Shaping a Minibinder to an Hpt Domain Surface

The surface to be covered belongs to an Hpt domain-containing protein from Calditrichota bacterium; Hpt domains are helical modules that pass phosphate along bacterial signaling chains through a histidine. The patch is mostly helical. A strip of leucines runs through it, flanked by many acidic side chains, with a more polar region of histidine, tyrosine, threonine, glycine and asparagine to one side. All structures and binding outcomes described here are computed; none has been measured.

Target sequence: MGEVLNREELMARVDNDLELLGELIELYREDAPELLEQVRKAIEEHHGPNLKHYAHTLKGAVGNFCAQRAYELAYKLEKAGAENDFSTAAQDYQALVEELQRVEQALDGLASECAAGSSV

Starting binder sequence: QVLEALAKMFEKALEEYEKDGAIESLFELFREIRKILKENGLEEFYSDLMQVFIEMMKAVKRLKKKGKKHKIKSSLKELFKKFLKKIKKQ

Here is the predicted structure of the unmutated complex.
Amino acid sequence: MGEVLNREELMARVDNDLELLGELIELYREDAPELLEQVRKAIEEHHGPNLKHYAHTLKGAVGNFCAQRAYELAYKLEKAGAENDFSTAAQDYQALVEELQRVEQALDGLASECAAGSSV
Amino acid sequence: QVLEALAKMFEKALEEYEKDGAIESLFELFREIRKILKENGLEEFYSDLMQVFIEMMKAVKRLKKKGKKHKIKSSLKELFKKFLKKIKKQ
């Protein structure tokens, strides 16, 4: 069973700076819903270039938080867009939605630590 | 155009940072840059922007801790130029 976020790697990336981490979480939450909607729209329209573009962007966003499974699902969709192969795209999109919900729950925990004014 | 707008915003944010040393000016710059990237269909650079912003915040804290505040401006400029080069290559 893998972690939703690799917390150790993420904290190392930000040098245990909870103020920075909190800001990054806020920025992610401002952008992620739109990116996911653009992925959905690209799949519905069978628009390979847009699927590649927005899945790539979402892949980078979740990768910054060390969210490996979300990263892999976004990467799979990016490849689907690049290859213009939508055979599993709807299924992969649904899996990504579910994983991003788990990511949001993990971010809630981290955001609470950031708001509490960290001792670390 | 987009690169010029980003460079102008960075210079203004850096001037505001120099006035009071408040890190909030740099956070606001980051948010504004992301907004401009979105408005121009350049969301693919969000990850690169986030990475360079992390490096900027680390540099600010390290240089303040070492008593080298005078090097902060040049360090931030160097990091921002790296980011602009990534956009320019596209």
């Amino acid at each position: 069973m893998g972690e939703v976020l690799n917390r150790e790697e993420l904290m190392a990336r930000v040098d245990n700076d909870l103020e920075l981490l909190g800001e990054l979480i806020e920025l992610y939450r401002e952008d992620a819903p739109e990116l996911l909607e653009q992925v959905r729209k690209a799949i519905e329209e069978h628009h390979g270039p847009n699927l590649k573009h927005y899945a790539h962007t979402l892949k980078g966003a979740v990768g910054n938080f060390c969210a490996q499974r979300a990263y892999e699902l976004a990467y799979k969709l990016e490849k689907a867009g690049a290859e213009n192969d939508f055979s599993t795209a709807a299924q992969d999109y649904q899996a990504l939605v579910e994983e991003l919900q788990r990511v949001e729950q993990a971010l809630d925990g981290l955001a609470s630590e950031c708001a509490a004014g960290s001792s670390v | 155009q987009v690169l010029e707008a980003l460079a102008k915003m960075f210079e203004k944010a850096l001037e505001e940072y120099e006035k009071d040393g408040a890190i909030e000016s740099l956070f606001e710059l980051f948010r504004e840059i992301r907004k401009i990237l979105k408005e121009n269909g350049l969301e693919e650079f969000y990850s690169d922007l986030m990475q360079v912003f992390i490096e900027m915040m680390k540099a600010v804290k390290r240089l303040k801790k070492k008593g080298k505040k005078h090097k902060i401006k040049s360090s931030l400029k160097e990091l921002f130029k790296k980011f602009l080069k990534k956009i320019k290559k596209q």

On the target, the leucine strip is Leu20, Leu24 and Leu27, and the acids around it include Glu19, Glu23, Glu30 and Asp31. Arg13, Asp15 and Asp17 lie at one end; His53, Thr57, Gly60 and Asn64 form the polar side. The 90-residue binder covers this patch with its second and third helices. Each candidate below is compared with the working design, meaning the best predicted so far, which at first is the starting binder.

1. The first candidate carries three mutations: arginine 31 to aspartate on helix 2, and glutamate 43 to asparagine and glutamate 44 to glutamine on helix 3. Predicted status: affinity greatly diminished versus the working design, which stays as it is. In the working design, binder Arg31 forms salt bridges with the target's Glu23, Glu26 and Glu30 and lies against Leu27, while Glu43 rests on Thr57 and Glu44 on His53. The candidate's own contacts cannot be modelled reliably. Aspartate would place negative charge among acids, a likely contributor, though the three mutations are not separated.

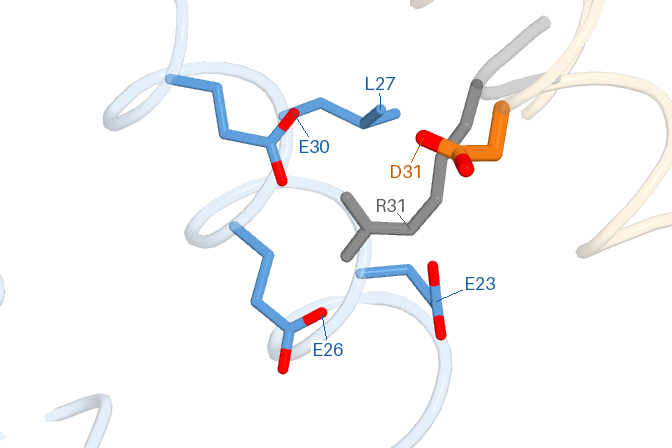
Binder arginine 31 to aspartate, with the old side chain gray, the new one orange, and target residues Glu23, Glu26, Leu27 and Glu30 blue. The close-ups each come from a single predicted structure, whose polar contacts are dashed; the text goes by what most predictions agree on, which may be fewer bonds.

2. The next candidate combines phenylalanine 30 to methionine on helix 2 with lysine 58 to glutamate on helix 3. It is predicted to lose affinity for the target, and the working design is kept. Binder Phe30 sits against the target's Leu27. Lys58 hydrogen-bonds to the backbone of Arg13 and lies over Val14 and Asp15. The new contacts are not predicted with confidence. Glutamate 58 would bring negative charge towards Asp15, which may explain part of the loss; the share due to methionine is unknown.

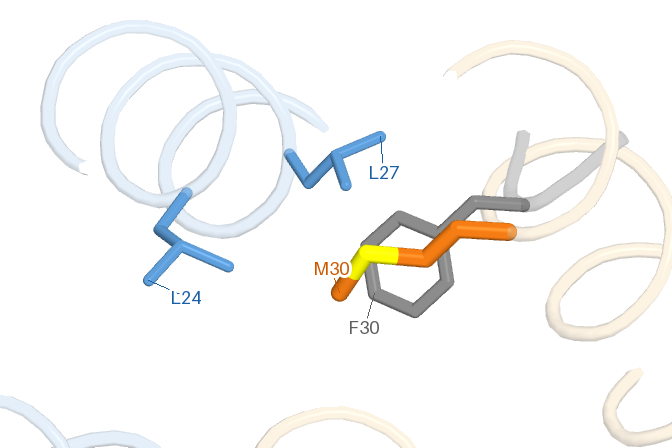
Binder phenylalanine 30 to methionine, shown with target residues Leu24 and Leu27.

3. Here arginine 34 to histidine, on helix 2, is paired with glutamine 51 to aspartate, on helix 3. As a result of the pair, affinity toward the target is predicted to be gained, and this candidate becomes the working design. Binder Arg34 had a salt bridge with the target's Asp31 and contact with Leu27; His34 keeps Leu27 and hydrogen-bonds to Asp31. Gln51 only grazed Asn64, whereas Asp51 forms a salt bridge with Arg13. That new pairing of opposite charges is a plausible source of the gain, but the pair was not split.

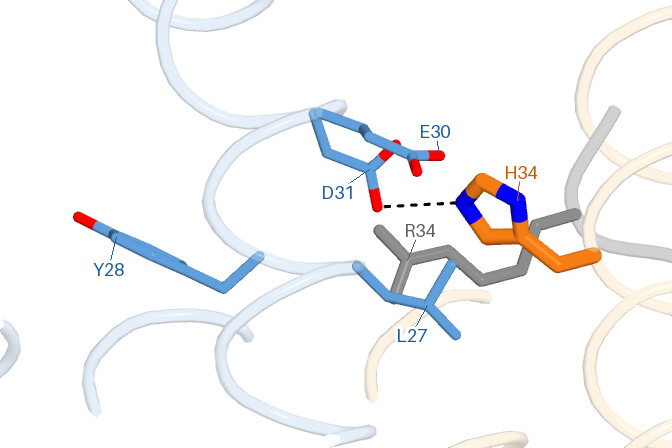
Binder arginine 34 to histidine, shown with target residues Leu27, Tyr28, Glu30 and Asp31.

4. Three mutations come together: glutamine 1 to serine in the N-terminal loop, and glutamate 43 to aspartate and methionine 50 to alanine on helix 3. Computed against the working design, the outcome is positive for binding, and all three are carried forward. Position 1 has no steady target contact before or after. Glu43 hydrogen-bonded to the target's His53; Asp43 does so to both His53 and Thr57. Met50 lay against Leu24, Leu27 and Asn64, while Ala50 makes only slight contact with Leu24 and Asn64. Binder Phe30 now also reaches Glu23. The contacts do not show which change matters most.

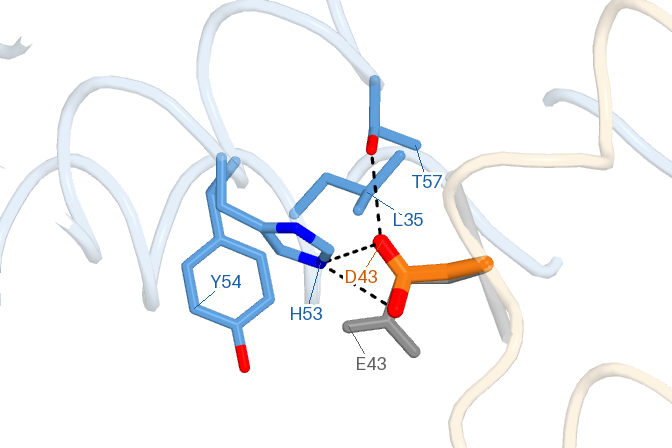
Binder glutamate 43 to aspartate, shown with target residues Leu35, His53, Tyr54 and Thr57.

5. This candidate has a single mutation, histidine 34 to aspartate on helix 2. Predicted status: affinity diminished versus the working design, which is retained. Binder His34 touches the target's Leu27 and Asp31 and hydrogen-bonds to Asp31. Asp34 still meets Leu27 but now sits close to Asp31 with the same charge, and this repulsion probably accounts for much of the loss. Nearby, Tyr46 gains contact with Leu27 and Ala61, while Phe27 loses Leu20, Phe30 loses Glu23 and Asp43 loses its packing against His53.

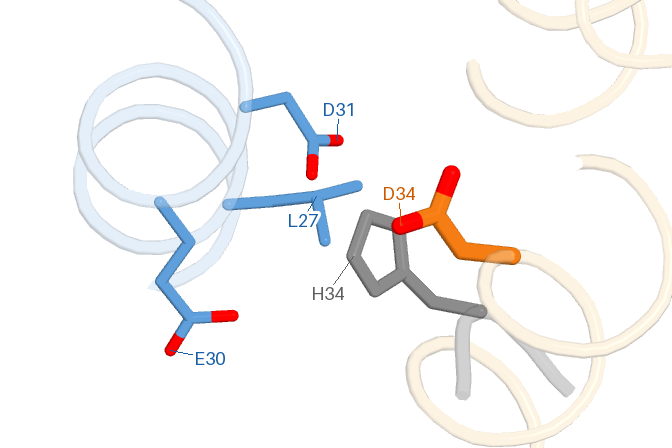
Binder histidine 34 to aspartate, shown with target residues Leu27, Glu30 and Asp31.

6. Again one mutation is made: phenylalanine 27 to glycine on helix 2. The variant is predicted to lose a great deal of affinity, so the working design stands. Binder Phe27 lies across the target's Glu19, Leu20 and Glu23. Glycine has no side chain to fill that space and makes no steady contact, and binder Phe30 lets go of Glu23 as well. Since nothing else was changed, the large loss traces to this position, most likely through the missing aromatic bulk.

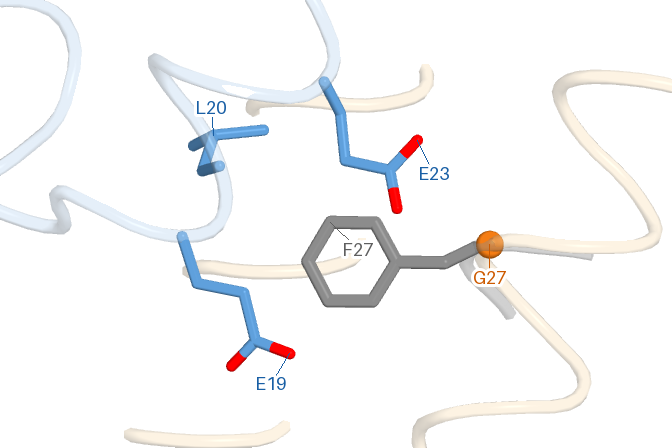
Binder phenylalanine 27 to glycine, shown with target residues Glu19, Leu20 and Glu23.

7. Two helix 3 mutations are tested together, isoleucine 54 to valine and lysine 58 to threonine. As a result, affinity toward the target is predicted to be lost, and neither is kept. Binder Ile54 touches the target's Arg13, Leu20 and Leu24; the smaller valine no longer reaches Leu24. Lys58 hydrogen-bonds to the backbone of Arg13 and rests on Asp15, whereas Thr58 only brushes Asp15. Both changes shorten a side chain and give up contact, which fits the loss without dividing it between them.

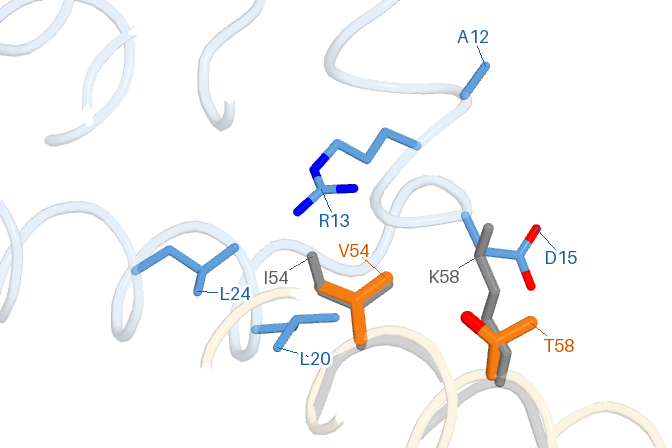
Binder isoleucine 54 to valine and lysine 58 to threonine, shown with target residues Ala12, Arg13, Asp15, Leu20 and Leu24.

8. Phenylalanine 27 to tryptophan, on helix 2, is joined by methionine 57 to isoleucine, on helix 3. Computed against the working design, the outcome is negative for binding, and the working design remains. Trp27 still lies against the target's Glu19 and Glu23 but loses Leu20, perhaps because the larger ring system fits less well there. Ile57 keeps the Leu20 contact that Met57 had. Elsewhere, binder Lys61 shifts its salt bridge from Asp15 to Asp17, and Phe30 loses Glu23. The two mutations cannot be judged separately.

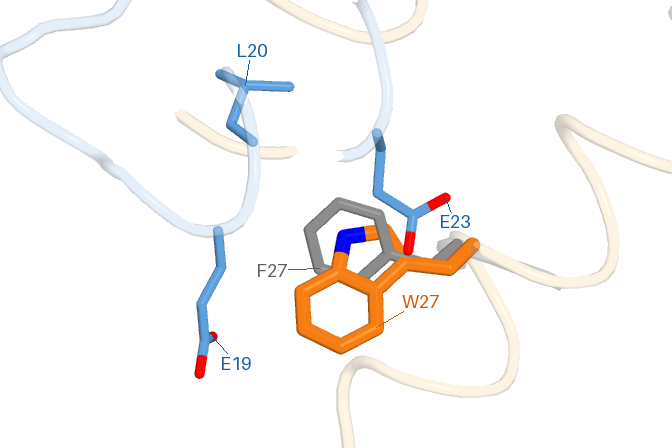
Binder phenylalanine 27 to tryptophan, shown with target residues Glu19, Leu20 and Glu23.

9. Phenylalanine 30 to serine, on helix 2, is the only mutation here. Predicted status: affinity greatly diminished versus the working design, which is unchanged. Binder Phe30 lies against the target's Glu23, Leu24 and Leu27, while Ser30 has only marginal contact with Leu27. A small polar side chain is a poor substitute for a greasy one beside leucines, and that is the likely reason.

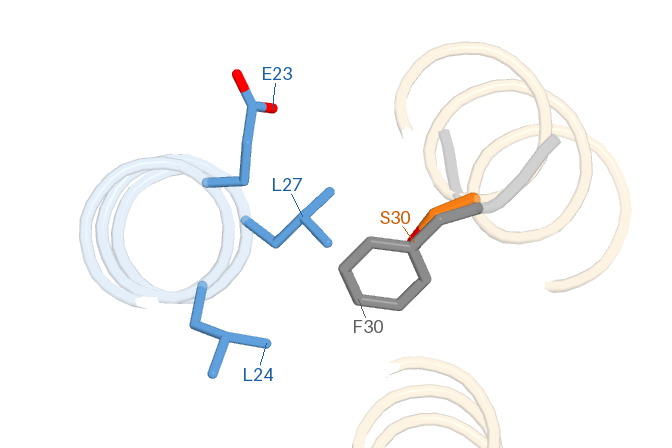
Binder phenylalanine 30 to serine, shown with target residues Glu23, Leu24 and Leu27.

10. This candidate combines phenylalanine 30 to leucine and histidine 34 to arginine, both on helix 2, with isoleucine 54 to glutamate on helix 3. It is predicted to lose much of its affinity for the target, and the working design is kept. The three original side chains cover the target's leucine strip, with His34 also hydrogen-bonded to Asp31 and Ile54 also touching Arg13. No dependable picture of the new contacts is available. Glutamate 54 would put a charge against Leu20 and Leu24, a probable penalty, but the other two mutations remain untested by this result.

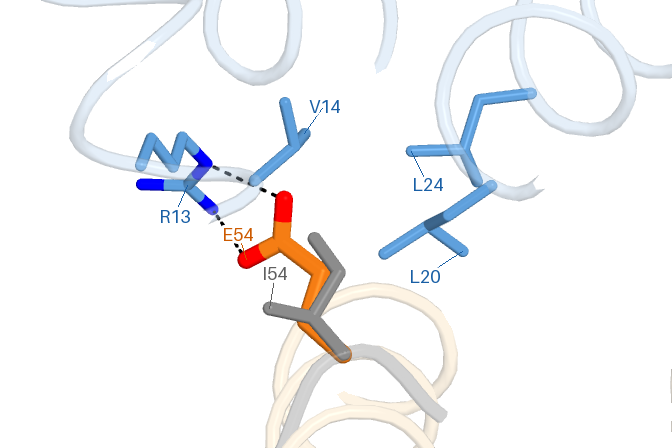
Binder isoleucine 54 to glutamate, shown with target residues Arg13, Val14, Leu20 and Leu24.

11. Aspartate 43 to asparagine, at the start of helix 3, is tested alone. As a result, affinity toward the target is predicted to be neither gained nor lost, and aspartate stays in the working design. Binder Asp43 hydrogen-bonds to the target's His53 and Thr57 and touches both. Asn43 keeps the hydrogen bond to His53 and the contact with Thr57. The side chains are similar in size and both polar, so a negative charge seems unnecessary here.

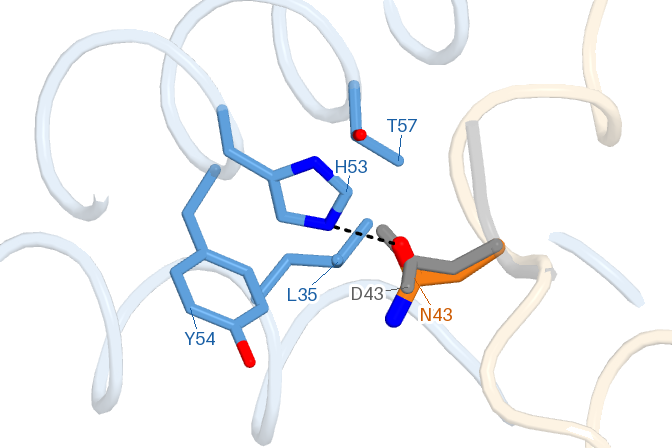
Binder aspartate 43 to asparagine, shown with target residues Leu35, His53, Tyr54 and Thr57.

12. Three helix 3 mutations are combined: serine 47 to phenylalanine, aspartate 51 to glycine and lysine 58 to leucine. Computed against the working design, the outcome is strongly negative for binding, and none is adopted. Phe47 adds contact with the target's Asn64 to the one Ser47 has with Gly60. Gly51, however, loses the salt bridge to Arg13, and Leu58 loses the hydrogen bond to Arg13's backbone while still resting on Asp15. Binder Lys61 also swaps Asp15 for Asp17. The lost polar links probably outweigh the added bulk, though their shares are unknown.

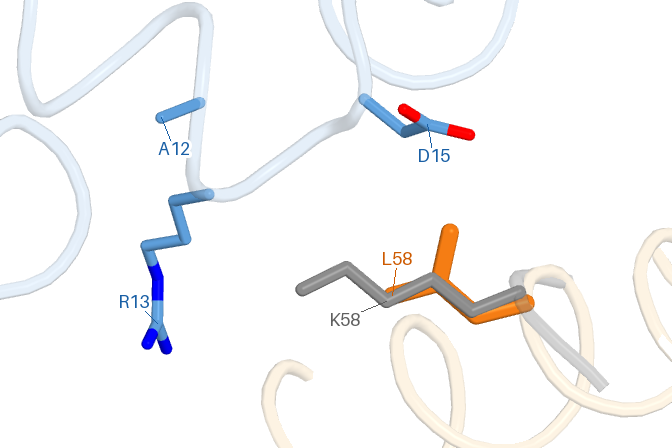
Binder lysine 58 to leucine, shown with target residues Ala12, Arg13 and Asp15.

13. Lysine 38 to arginine, on helix 2, is made with aspartate 43 to glutamate and glutamate 44 to histidine, on helix 3. Predicted status: affinity retained from the working design, which is not replaced. Binder Lys38 barely reached the target's Glu34, and Arg38 has no steady contact. Glu43 keeps the hydrogen bond to His53 and the contact with Thr57 but loses the hydrogen bond to Thr57. His44 settles against His53. Small gains and losses may cancel, or these positions may simply matter little.

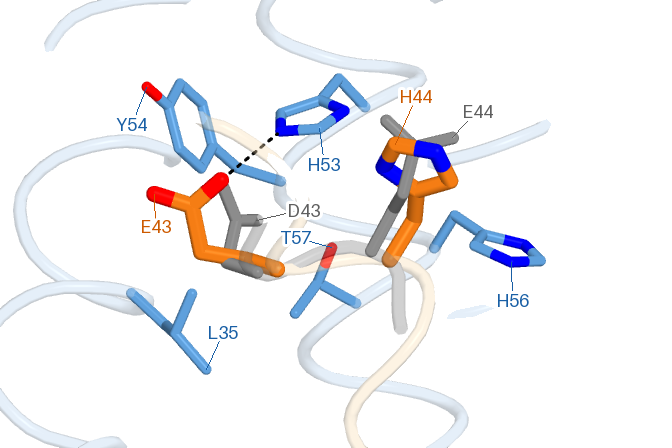
Binder aspartate 43 to glutamate and glutamate 44 to histidine, shown with target residues Leu35, His53, Tyr54, His56 and Thr57.

14. Glutamate 44 to glycine, on helix 3, stands alone. The variant is predicted to keep the affinity of the working design, which is left as it was. Binder Glu44 has only light contact with the target's His53 and Thr57, and Gly44 has similarly light contact with those two and His56. With so little resting on this side chain, its removal plausibly costs little.

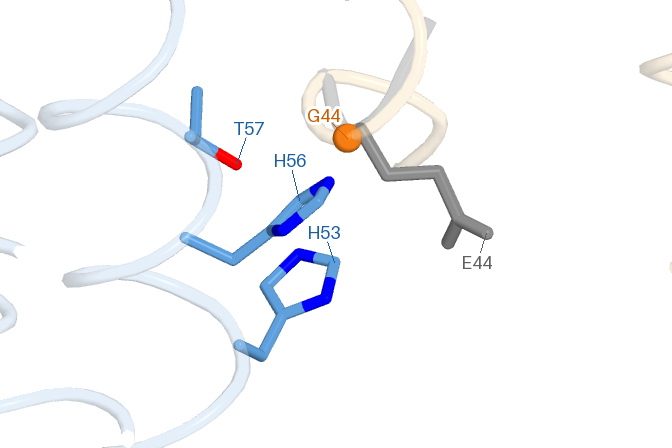
Binder glutamate 44 to glycine, shown with target residues His53, His56 and Thr57.

15. Phenylalanine 30 to tryptophan, on helix 2, is combined with tyrosine 46 to glutamate and lysine 61 to leucine, on helix 3. As a result, much affinity toward the target is predicted to be lost, and the working design is retained. Binder Phe30 covers the target's Glu23, Leu24 and Leu27; Tyr46 touches Asp31 and Thr57; Lys61 holds Asp15 through a salt bridge and a hydrogen bond to its backbone. The new contacts cannot be placed reliably. Leucine 61 cannot form that salt bridge, one likely cost among three unseparated changes.

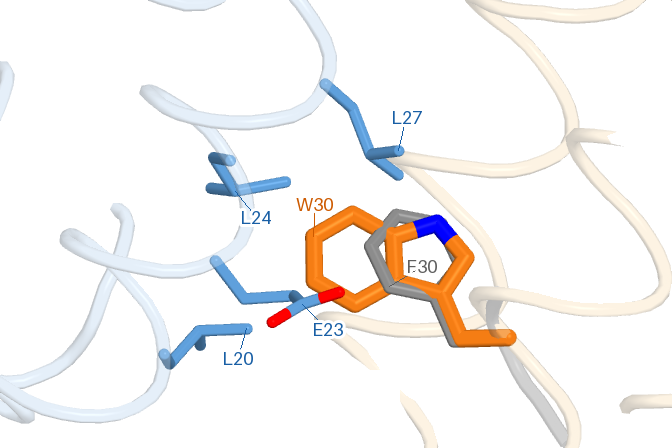
Binder phenylalanine 30 to tryptophan, laid onto the earlier design's pose, with target residues Leu20, Glu23, Leu24 and Leu27.

16. Phenylalanine 27 to methionine and arginine 31 to histidine, on helix 2, are joined by lysine 61 to serine, on helix 3. Computed against the working design, the outcome is strongly negative for binding, and nothing is carried forward. Met27 keeps the target's Glu19 and Glu23 but loses Leu20. His31 replaces a salt bridge to Glu23 with a hydrogen bond and also touches Leu27. Ser61 makes no steady contact, although binder Arg62 takes up a salt bridge with Asp15. Weakened charge pairing probably contributes, but the mutations are not separated.

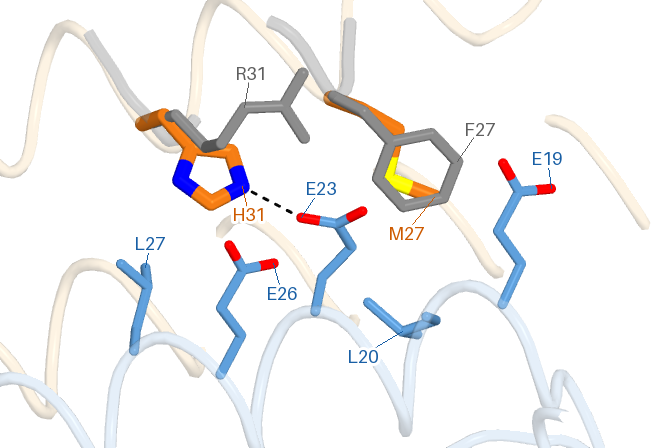
Binder arginine 31 to histidine and phenylalanine 27 to methionine, shown with target residues Glu19, Leu20, Glu23, Glu26 and Leu27.

17. Phenylalanine 30 to leucine, on helix 2, is now tested by itself. Predicted status: affinity improved over the working design, so leucine 30 is carried forward. Binder Phe30 lay against the target's Glu23, Leu24 and Leu27, while Leu30 keeps only Leu27. Binder Ile54 gains Val14, and Phe53 loses Leu20. Leucine stays greasy beside a leucine, which suits the site, but the contacts do not explain why it should surpass phenylalanine.

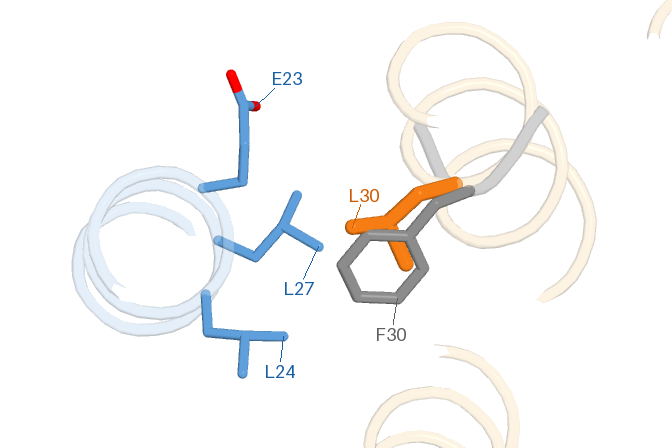
Binder phenylalanine 30 to leucine, shown with target residues Glu23, Leu24 and Leu27.

18. Tyrosine 46 to leucine, on helix 3, accompanies glutamate 78 to lysine and lysine 89 to asparagine, on helix 4. The candidate is predicted to keep the affinity of the working design, which is not replaced. Binder Tyr46 rests on the target's Asp31, and Leu46 scarcely meets it. Positions 78 and 89 have no steady target contact in either version. Binder Lys38 gains a salt bridge with Asp31, while Asp43 loses its hydrogen bond to Thr57 and its packing against His53. The new salt bridge may offset the lost contacts.

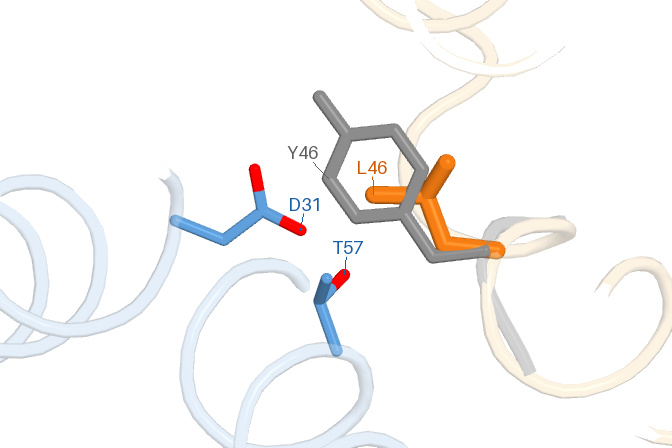
Binder tyrosine 46 to leucine, shown with target residues Asp31 and Thr57.

19. Aspartate 43 to glutamate, on helix 3, is made alone. As a result, affinity toward the target is predicted to be neither gained nor lost, and aspartate is kept. Glu43 retains the hydrogen bond to the target's His53, loses the one to Thr57, and adds contact with Tyr54. Binder Glu44 also settles against His53. The same charge on a slightly longer side chain appears to serve about equally well.

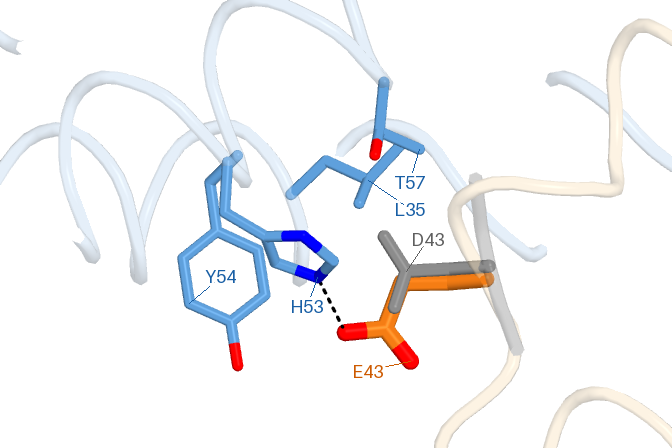
Binder aspartate 43 to glutamate, shown with target residues Leu35, His53, Tyr54 and Thr57.

The best design overall is the working design with leucine 30. It also carries serine 1, histidine 34, aspartate 43, alanine 50 and aspartate 51, and its predicted affinity is far better than that of the starting binder.

Final binder sequence: SVLEALAKMFEKALEEYEKDGAIESLFELLREIHKILKENGLDEFYSDLADVFIEMMKAVKRLKKKGKKHKIKSSLKELFKKFLKKIKKQ

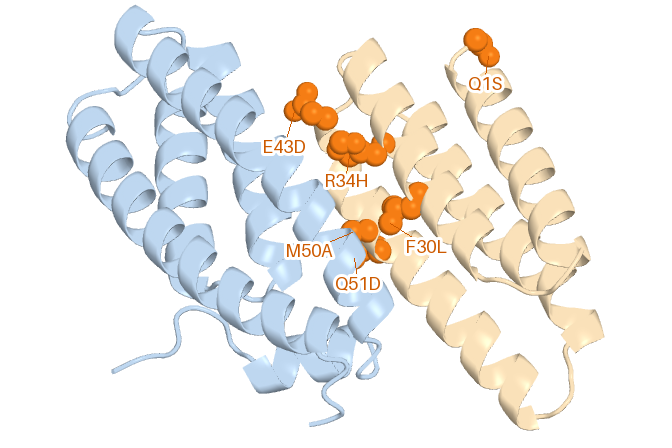
The whole final complex, with the target pale blue, the binder pale orange, and the side chains that differ from the start shown as orange spheres.

What this target wants, as far as the predictions favor anything, is a greasy core framed by well-placed charge. On binder helix 2, position 27 favors phenylalanine over Glu19, Leu20 and Glu23: glycine alone is very costly, and tryptophan and methionine appear only in losing combinations. Position 30 favors leucine against Leu27, and serine there should be avoided. Arginine 31 suits the acidic Glu23, and histidine 34 suits Asp31, where aspartate is unfavorable.

On helix 3, isoleucine 54 and methionine 57 cover Leu20, aspartate 51 pairs with Arg13, and lysines 58 and 61 serve Arg13's backbone and Asp15. Replacements at 54, 58 and 61 all fell in losing combinations, so keeping these residues is the cautious choice, not a proven need. Alanine at 50 is acceptable in the best design, though its own effect is unknown.

The polar edge is more forgiving. Position 43 accepts aspartate, asparagine or glutamate, all able to hydrogen-bond to His53, and position 44 tolerates even glycine. Above all, the predictions advise against adding negative charge beside the target's acids or trimming the side chains that cover its leucines.